Variations on a minibinder for a bacterial CinA C-terminal domain protein

The starting design is an 88-residue minibinder that lays its third strand alongside a strand of its target, a bacterial CinA C-terminal domain-containing protein. All structures and binding outcomes here come from computation, not measurement.

Target sequence: MNSPIQKLSETIVKTLTLRRETISTAESITGGLIGGAITGIPGSSEVFLGGVISYSNQMKKDELGITAADIKKVGVVSEAIAVAMALAIKKRTKSTWAISSTGVAGPGSSDGVPAGTVWIGIAGPKIAQGIELSIAGKREIVRLGAVESALGAFERILTSSNSSKKK

Starting binder sequence: GMEVEVRVRPLRDGSFTVKVRVEKRSPSGEEVSSFVFIYPVEYEDLGDSRMVSEIMRSLRERFRARGLRVPDDLREMLERAMEEERRR

Predicted structure:
Amino acid sequence: MNSPIQKLSETIVKTLTLRRETISTAESITGGLIGGAITGIPGSSEVFLGGVISYSNQMKKDELGITAADIKKVGVVSEAIAVAMALAIKKRTKSTWAISSTGVAGPGSSDGVPAGTVWIGIAGPKIAQGIELSIAGKREIVRLGAVESALGAFERILTSSNSSKKK
Amino acid sequence: GMEVEVRVRPLRDGSFTVKVRVEKRSPSGEEVSSFVFIYPVEYEDLGDSRMVSEIMRSLRERFRARGLRVPDDLREMLERAMEEERRR
Repeated sequence: MNSPIQKLSETIVKTLTLRRETISTAESITGGLIGGAITGIPGSSEVFLGGVISYSNQMKKDELGITAADIKKVGVVSEAIAVAMALAIKKRTKSTWAISSTGVAGPGSSDGVPAGTVWIGIAGPKIAQGIELSIAGKREIVRLGAVESALGAFERILTSSNSSKKK
Repeated sequence: GMEVEVRVRPLRDGSFTVKVRVEKRSPSGEEVSSFVFIYPVEYEDLGDSRMVSEIMRSLRERFRARGLRVPDDLREMLERAMEEERRR
């Protein structure tokens, strides 16, 4: 039985393969689960270039070039940081697309941001977009909901971008 | 304009999620804001008017906090999505 995450991942891998396009990830709150969902699909090695689990601010700086000043200015759980993470990994890996995640899984808030607040970043050839998630529930619900929503949003953006290209 | 979509999905443990996706486009269409609100519920909550009212209260608060207009038919959309899932 295919879960929604598995079905979305299958569609993404198939579509990227047909287009000869690639994807990378920069994950904080999701801890590698987005990349895990993609790599769970046979053939994903042709499209998934890899990623960074930038779980600490130091890793965001060292691997993605996101400075303490950037984080202080806008907060690490923000649209700006999510988009910056996606753009950075896309540039670093030279992938066609990138997905990023930052947020508060809980329990409890972090730096004034309530548990369940997540920002997804999606970067592509002509787009850099953030998506705000607000997920009620326990830590595992928040993290898995973020994965599903990130993959769903990416699948929608991927389909729309293809319809606007010359083919 | 603003697009709102409501879906109800089963989880492996027999519970469900109610997912409300909102996409708001600027008048020019060039700026897009996206929001997703997710509520875990149990099978007995599907179509229960008290649970629907609780989710609606939370959605109204979340929409207002983000400057989003609450669609007139949002409750109906929620009830319909729940009923469809309850019938399988």

The binder's S34, V36 and I38 form backbone hydrogen bonds with the target's E132, S134 and A136. From the binder's first helix, R62 and R66 reach the same target strand, while its first two strands meet the target's helices at P4, S149 and R156. Each mutant is made from, and compared with, the best design so far, called the parent.

1. The binder's R9, on the first strand, rests against target P4. Is R to I at position 9 favourable or unfavourable for binding? Neither; it is predicted to be neutral, and the parent stays. Isoleucine also meets P4, which suggests that either side chain can cover the proline. Binder K19 trades its hydrogen bond to target S149 for a salt bridge with E148, and comes near the like-charged R156.

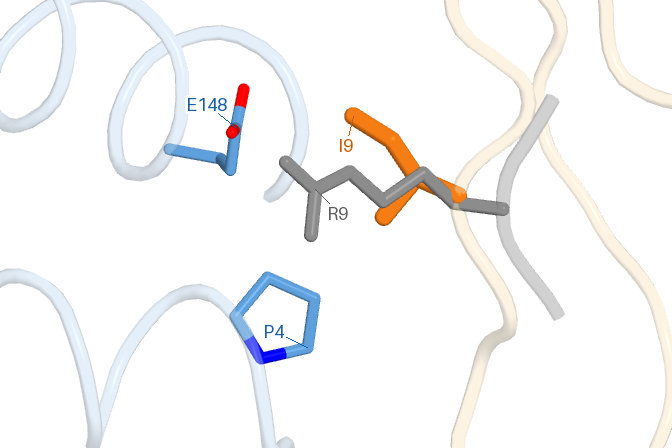
R to I at position 9 beside target P4 and E148, with the old side chain gray, the new one orange and target residues blue. Only one of the repeated predictions is pictured each time, with dashes for its possible hydrogen bonds; the text goes by what most predictions agree on, which may be fewer bonds.

2. Binder V36, in the paired strand, bonds to the backbone of target E132 and S134 and leans on L133. Does V to D at position 36 give tighter, looser or the same binding? Looser, by prediction, with no reliable placement of the binder. A short, charged side chain is probably costly to shield from water beside L133. V36 stays.

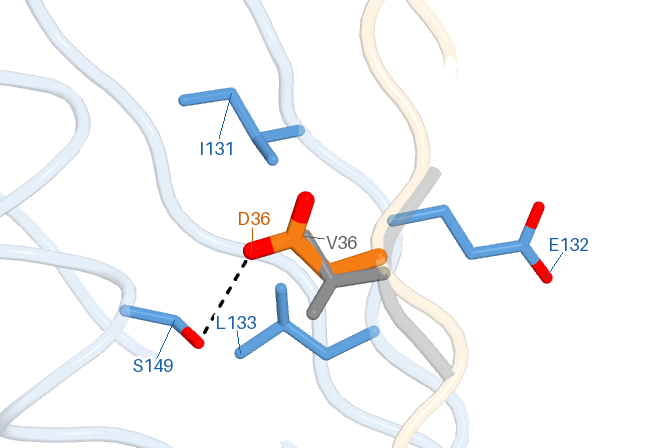
V to D at position 36, with target I131, E132, L133 and S149.

3. On the binder's second strand, K19 hydrogen-bonds to target S149. Is K to Y at position 19 deleterious to binding? Yes, it is predicted to be, and it is dropped. The bound arrangement becomes uncertain, but a rigid ring may fit poorly where a flexible, positive chain lies near the target's acidic E148.

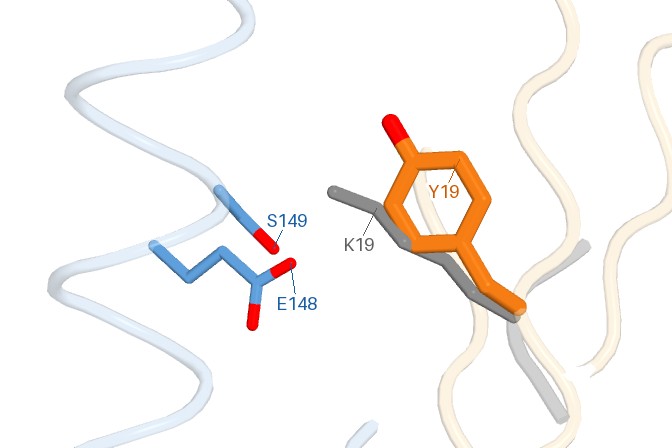
K to Y at position 19, with target E148 and S149.

4. Binder R21, on the same strand, lies against target R156 although both are positive. Does R to Q at position 21 weaken the interaction? Yes, the modelled interaction weakens, so R21 remains. Relieving repulsion sounds helpful, and there is no dependable structure to explain the result. Perhaps the long arginine's packing outweighs the cost of its charge.

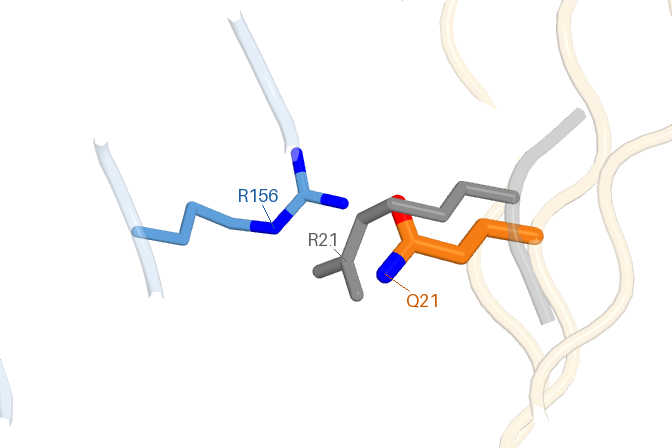
R to Q at position 21, with target R156.

5. R12 sits in a binder loop, without lasting contact with the target. Could R to D at position 12 give a tighter hold? No, the predicted hold stays similar, and the parent is unchanged. The aspartate only grazes target M1 and S3, probably too lightly to matter.

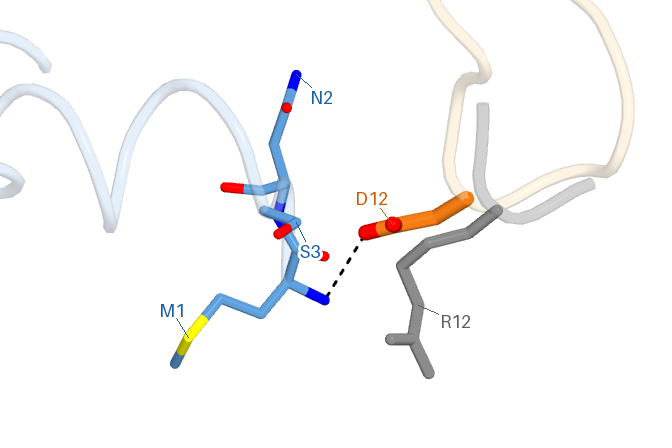
R to D at position 12, with target M1, N2 and S3.

6. The binder's first-strand L11 brushes target I141, while its I38 pairs with the backbone of S134 and A136 and touches I135. Are L to V at position 11 and I to S at position 38 together favourable or unfavourable? Neither; the computed effect is neutral, and they are not kept. V11 loses touch with the target, but S38 retains the contacts of I38, plausibly because much of that attachment is through the backbone.

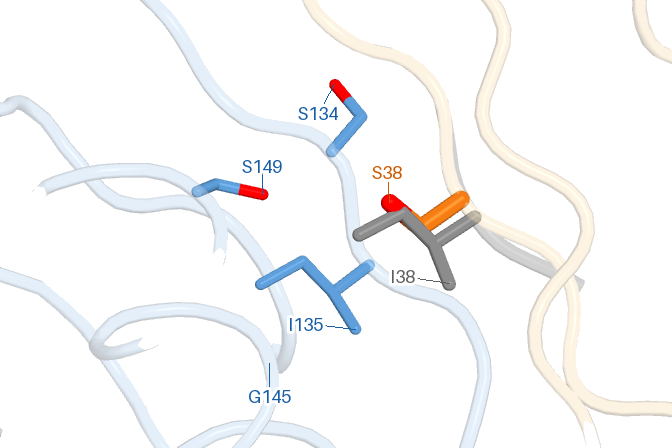
I to S at position 38, with target S134, I135, G145 and S149.

7. Early in the binder's third strand, V32 just reaches target Q129. What is the verdict on V to F at position 32: tighter, looser or the same? The same, as modelled, so V32 stays. The ring settles against Q129 and binder E23 gains a salt bridge with target R156, but binder S34 loses its hydrogen bond to Q129. These changes may cancel.

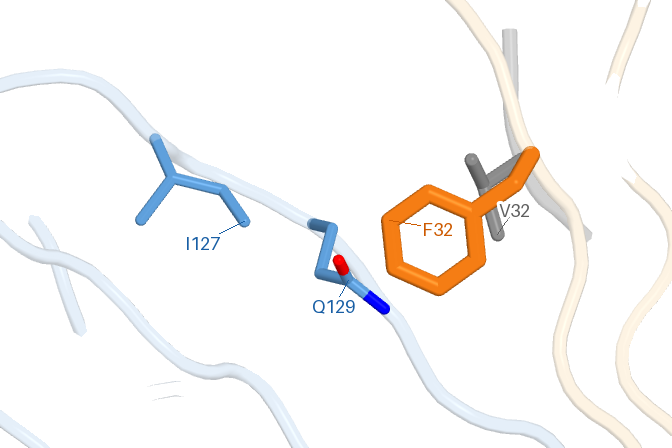
V to F at position 32, with target I127 and Q129.

8. From the binder's first helix, R66 forms a salt bridge with target E132. Is R to N at position 66 deleterious? Yes, predicted binding is far worse, and the mutant is discarded. No convincing complex emerges. Asparagine is short and uncharged, so the likely cause is the loss of a charge pair tying the helix to the target strand.

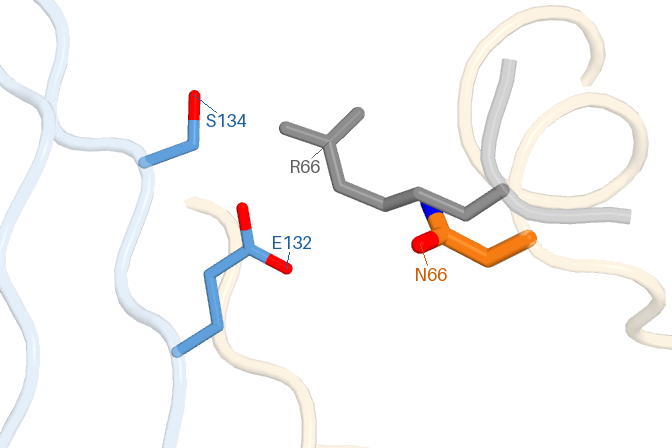
R to N at position 66, with target E132 and S134.

9. In the paired strand, binder V36 sits against target L133 and binder Y39 skims A136. Do V to L at position 36 and Y to I at position 39 weaken the interaction? Yes, greatly, in the prediction, and neither is kept. The binder cannot be placed with confidence. Leucine is bulkier than valine and less inclined to form strands, but either replacement could be responsible.

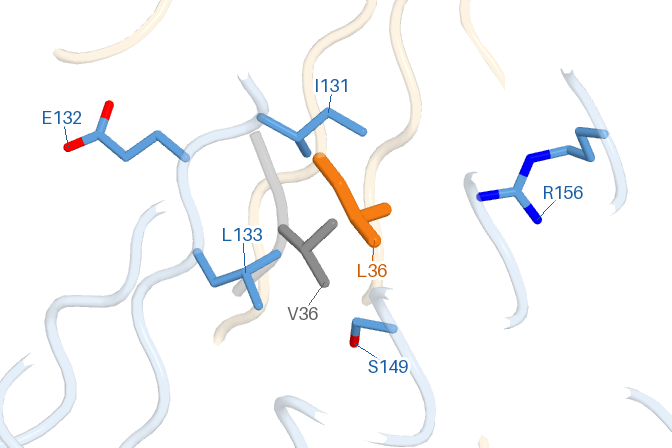
V to L at position 36, with target I131, E132, L133, S149 and R156.

10. Binder S34 hydrogen-bonds to target Q129, touches I131 and pairs with the E132 backbone, while loop residue R12 has no steady partner. Could R to D at position 12 with S to I at position 34 give a tighter hold? Yes, a tighter hold is predicted, and this mutant becomes the parent. I34 keeps the pairing and lies against both Q129 and I131, and D12 lightly meets the target's first three residues. Binder E5 gains a salt bridge with target R156, and binder V32 a backbone hydrogen bond to Q129. Since D12 alone looks neutral, the gain probably involves the strand-favouring isoleucine, alone or in combination.

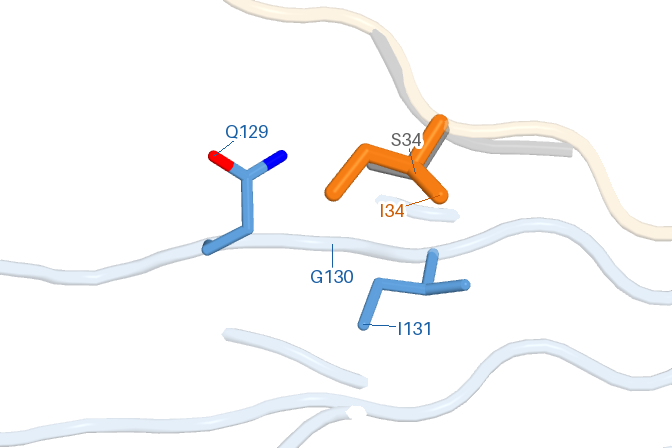
S to I at position 34, with target Q129, G130 and I131.

11. In this parent, R9 hardly reaches target E148, and I38 rests on target I135. Are R to I at position 9 and I to M at position 38 favourable or unfavourable? Favourable, by prediction, and both are carried forward. I9 meets target P4, M38 keeps the contacts of I38 while extending to G145 in a target helix, and binder K19 gains a salt bridge with E148. I9 alone looks neutral in the starting design, so methionine's reach may be what helps, though it is not tested separately.

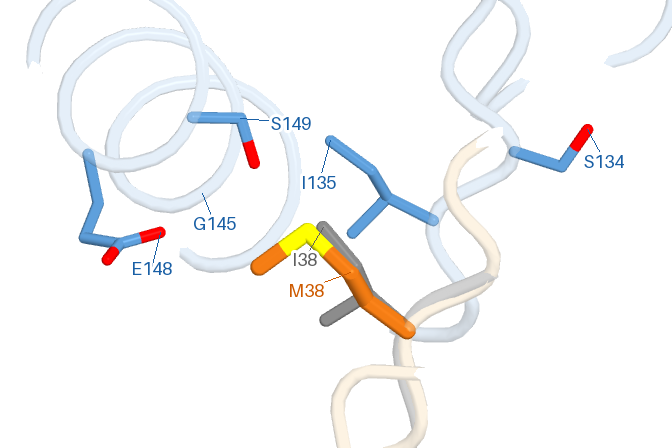
I to M at position 38, with target S134, I135, G145, E148 and S149.

12. R62, on the binder's first helix, now leans on target S134. Is binding tighter, looser or the same with R to K at position 62? It is computed to be tighter, and K62 joins the parent. Lysine both touches S134 and hydrogen-bonds to it, while binder R66 gives up its own bond to that serine. The compact amine may suit this spot better than arginine's broad tip.

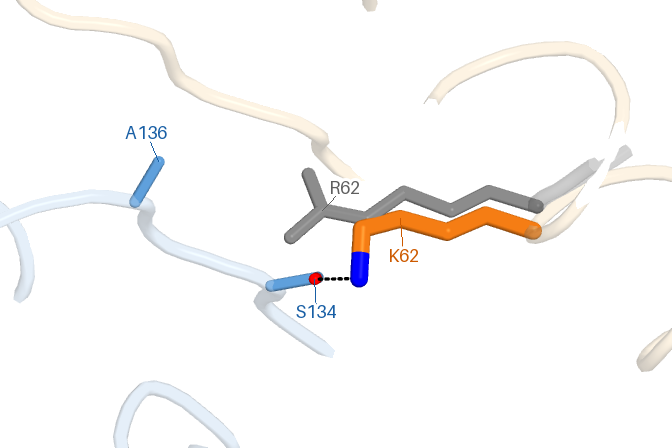
R to K at position 62, with target S134 and A136.

13. T17, on the binder's second strand, makes no consistent contact with the target. Is T to L at position 17 deleterious? No; it is predicted to be advantageous, and it is kept. Leucine only brushes target I141 and G145, but binder I9 now meets E148 and binder L11 meets L144, while D12 loses its packing against target S3. The benefit may be indirect, with the sheet sitting more snugly on the target helix.

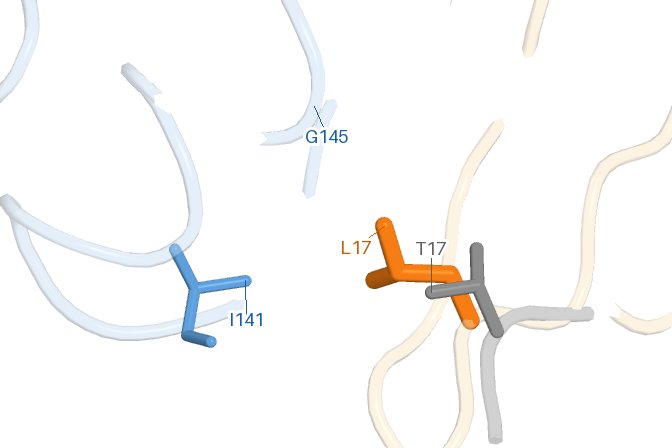
T to L at position 17, with target I141 and G145.

14. Binder I34 covers target Q129 and I131, whereas M82, on the binder's second helix, has no regular target contact. Do I to T at position 34 and M to F at position 82 weaken the interaction? No, the modelled interaction is essentially unaffected, and the parent stands. F82 finds no partner, and T34 hydrogen-bonds to Q129 while still touching I131. The binder's E5 and V32 lose their bonds to the target, and its K19 nears the positive R156. Threonine, branched like isoleucine, may compensate through its hydroxyl.

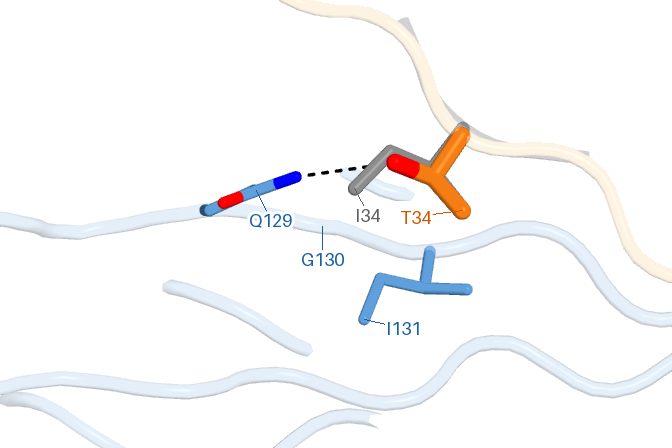
I to T at position 34, with target Q129, G130 and I131.

15. At the centre of the paired strand, binder V36 and F37 lie against target L133 and S134, respectively. Could V to K at position 36 with F to S at position 37 tighten the hold? No, the expected hold is far looser, and both are rejected. No trustworthy bound structure results. A positive charge beside L133, loss of the aromatic ring, or both could be to blame.

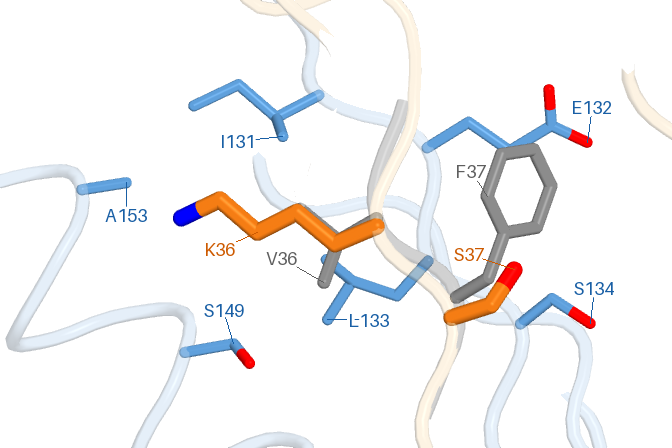
V to K at position 36 and F to S at position 37, with target I131, E132, L133, S134, S149 and A153.

16. Farther along that strand, binder Y39 rests on A136 in a target loop. Is Y to F at position 39 favourable or unfavourable? Neither; it looks neutral in the prediction, and Y39 stays. Phenylalanine touches A136 more faintly, and the missing hydroxyl appears to matter little.

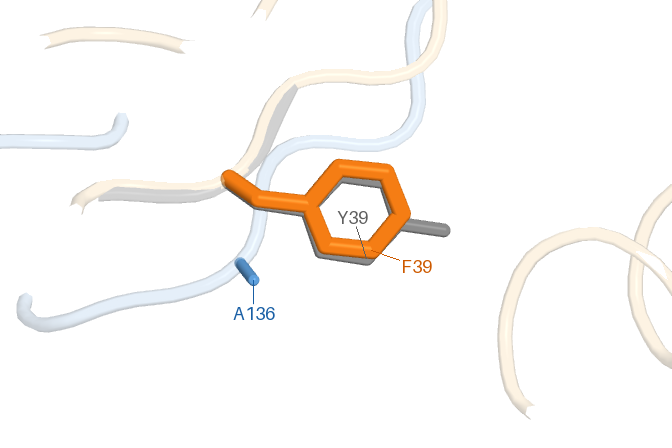
Y to F at position 39, with target A136.

17. Binder D12 now touches target N2 and hydrogen-bonds to the S3 backbone, while binder I34 sits on Q129 and I131. Do D to L at position 12 and I to R at position 34 make binding tighter, looser or the same? The same, as computed, so neither is adopted. L12 merely grazes S3, and the binder's E5 and V32 lose their bonds to the target. R34 keeps the contacts of I34 and adds a hydrogen bond to Q129, which may offset those losses.

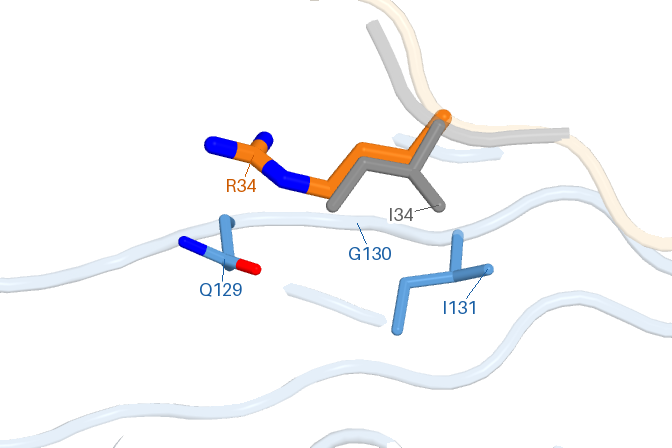
I to R at position 34, with target Q129, G130 and I131.

18. Binder F35 lies over target E132, and its neighbour V36 against L133. Are F to Y at position 35 and V to E at position 36 deleterious? No, the pair is predicted to be neutral, and the parent is retained. Both residues preserve the earlier contacts, and E36 adds a hydrogen bond to target S149. Glutamate may reach a polar partner that the shorter aspartate cannot, although Y35 and the different parent cloud that comparison.

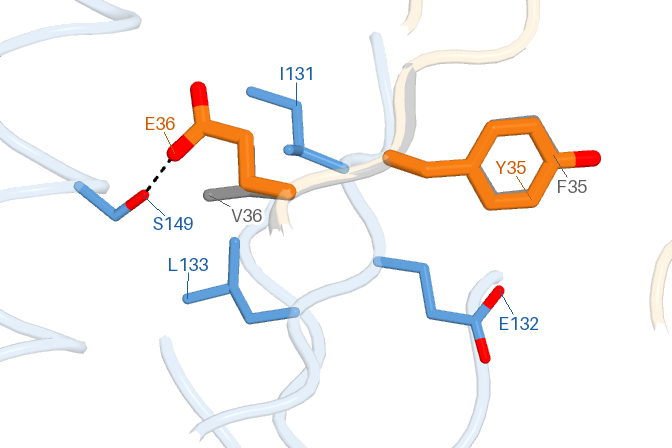
V to E at position 36 and F to Y at position 35, with target I131, E132, L133 and S149.

The best design overall is mutant 13, which differs from the start by carrying I9, D12, L17, I34, M38 and K62. It is predicted to bind far better than the starting design.

Final binder sequence: GMEVEVRVIPLDDGSFLVKVRVEKRSPSGEEVSIFVFMYPVEYEDLGDSRMVSEIMRSLREKFRARGLRVPDDLREMLERAMEEERRR

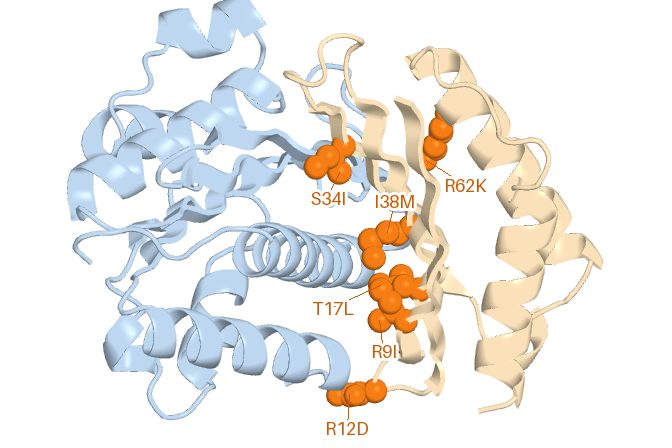
The whole final complex, with the target pale blue, the binder pale orange and side chains that differ from the start as orange spheres.

The predictions favour a binder whose positions 34, 36 and 38 pair, backbone to backbone, with target E132, S134 and A136. Valine suits position 36, beside F37, though glutamate is tolerated in the company of Y35. Position 34 does well with a side chain that engages target Q129 and I131: isoleucine serves, and mutants with threonine or arginine fare similarly. Position 38 is permissive, with the best design using methionine to reach target G145.

Around that strand, the predictions favour lysine at binder position 62 for target S134, arginine at 66 for E132, lysine at 19 near E148, and arginine at 21 despite the neighbouring R156. Leucine at 17 is preferred to threonine, alongside the nonpolar I9 and L11 that meet the target's helices. The replacements to avoid are asparagine at 66, aspartate at 36, tyrosine at 19 and glutamine at 21, together with the combinations of L36 with I39 and of K36 with S37.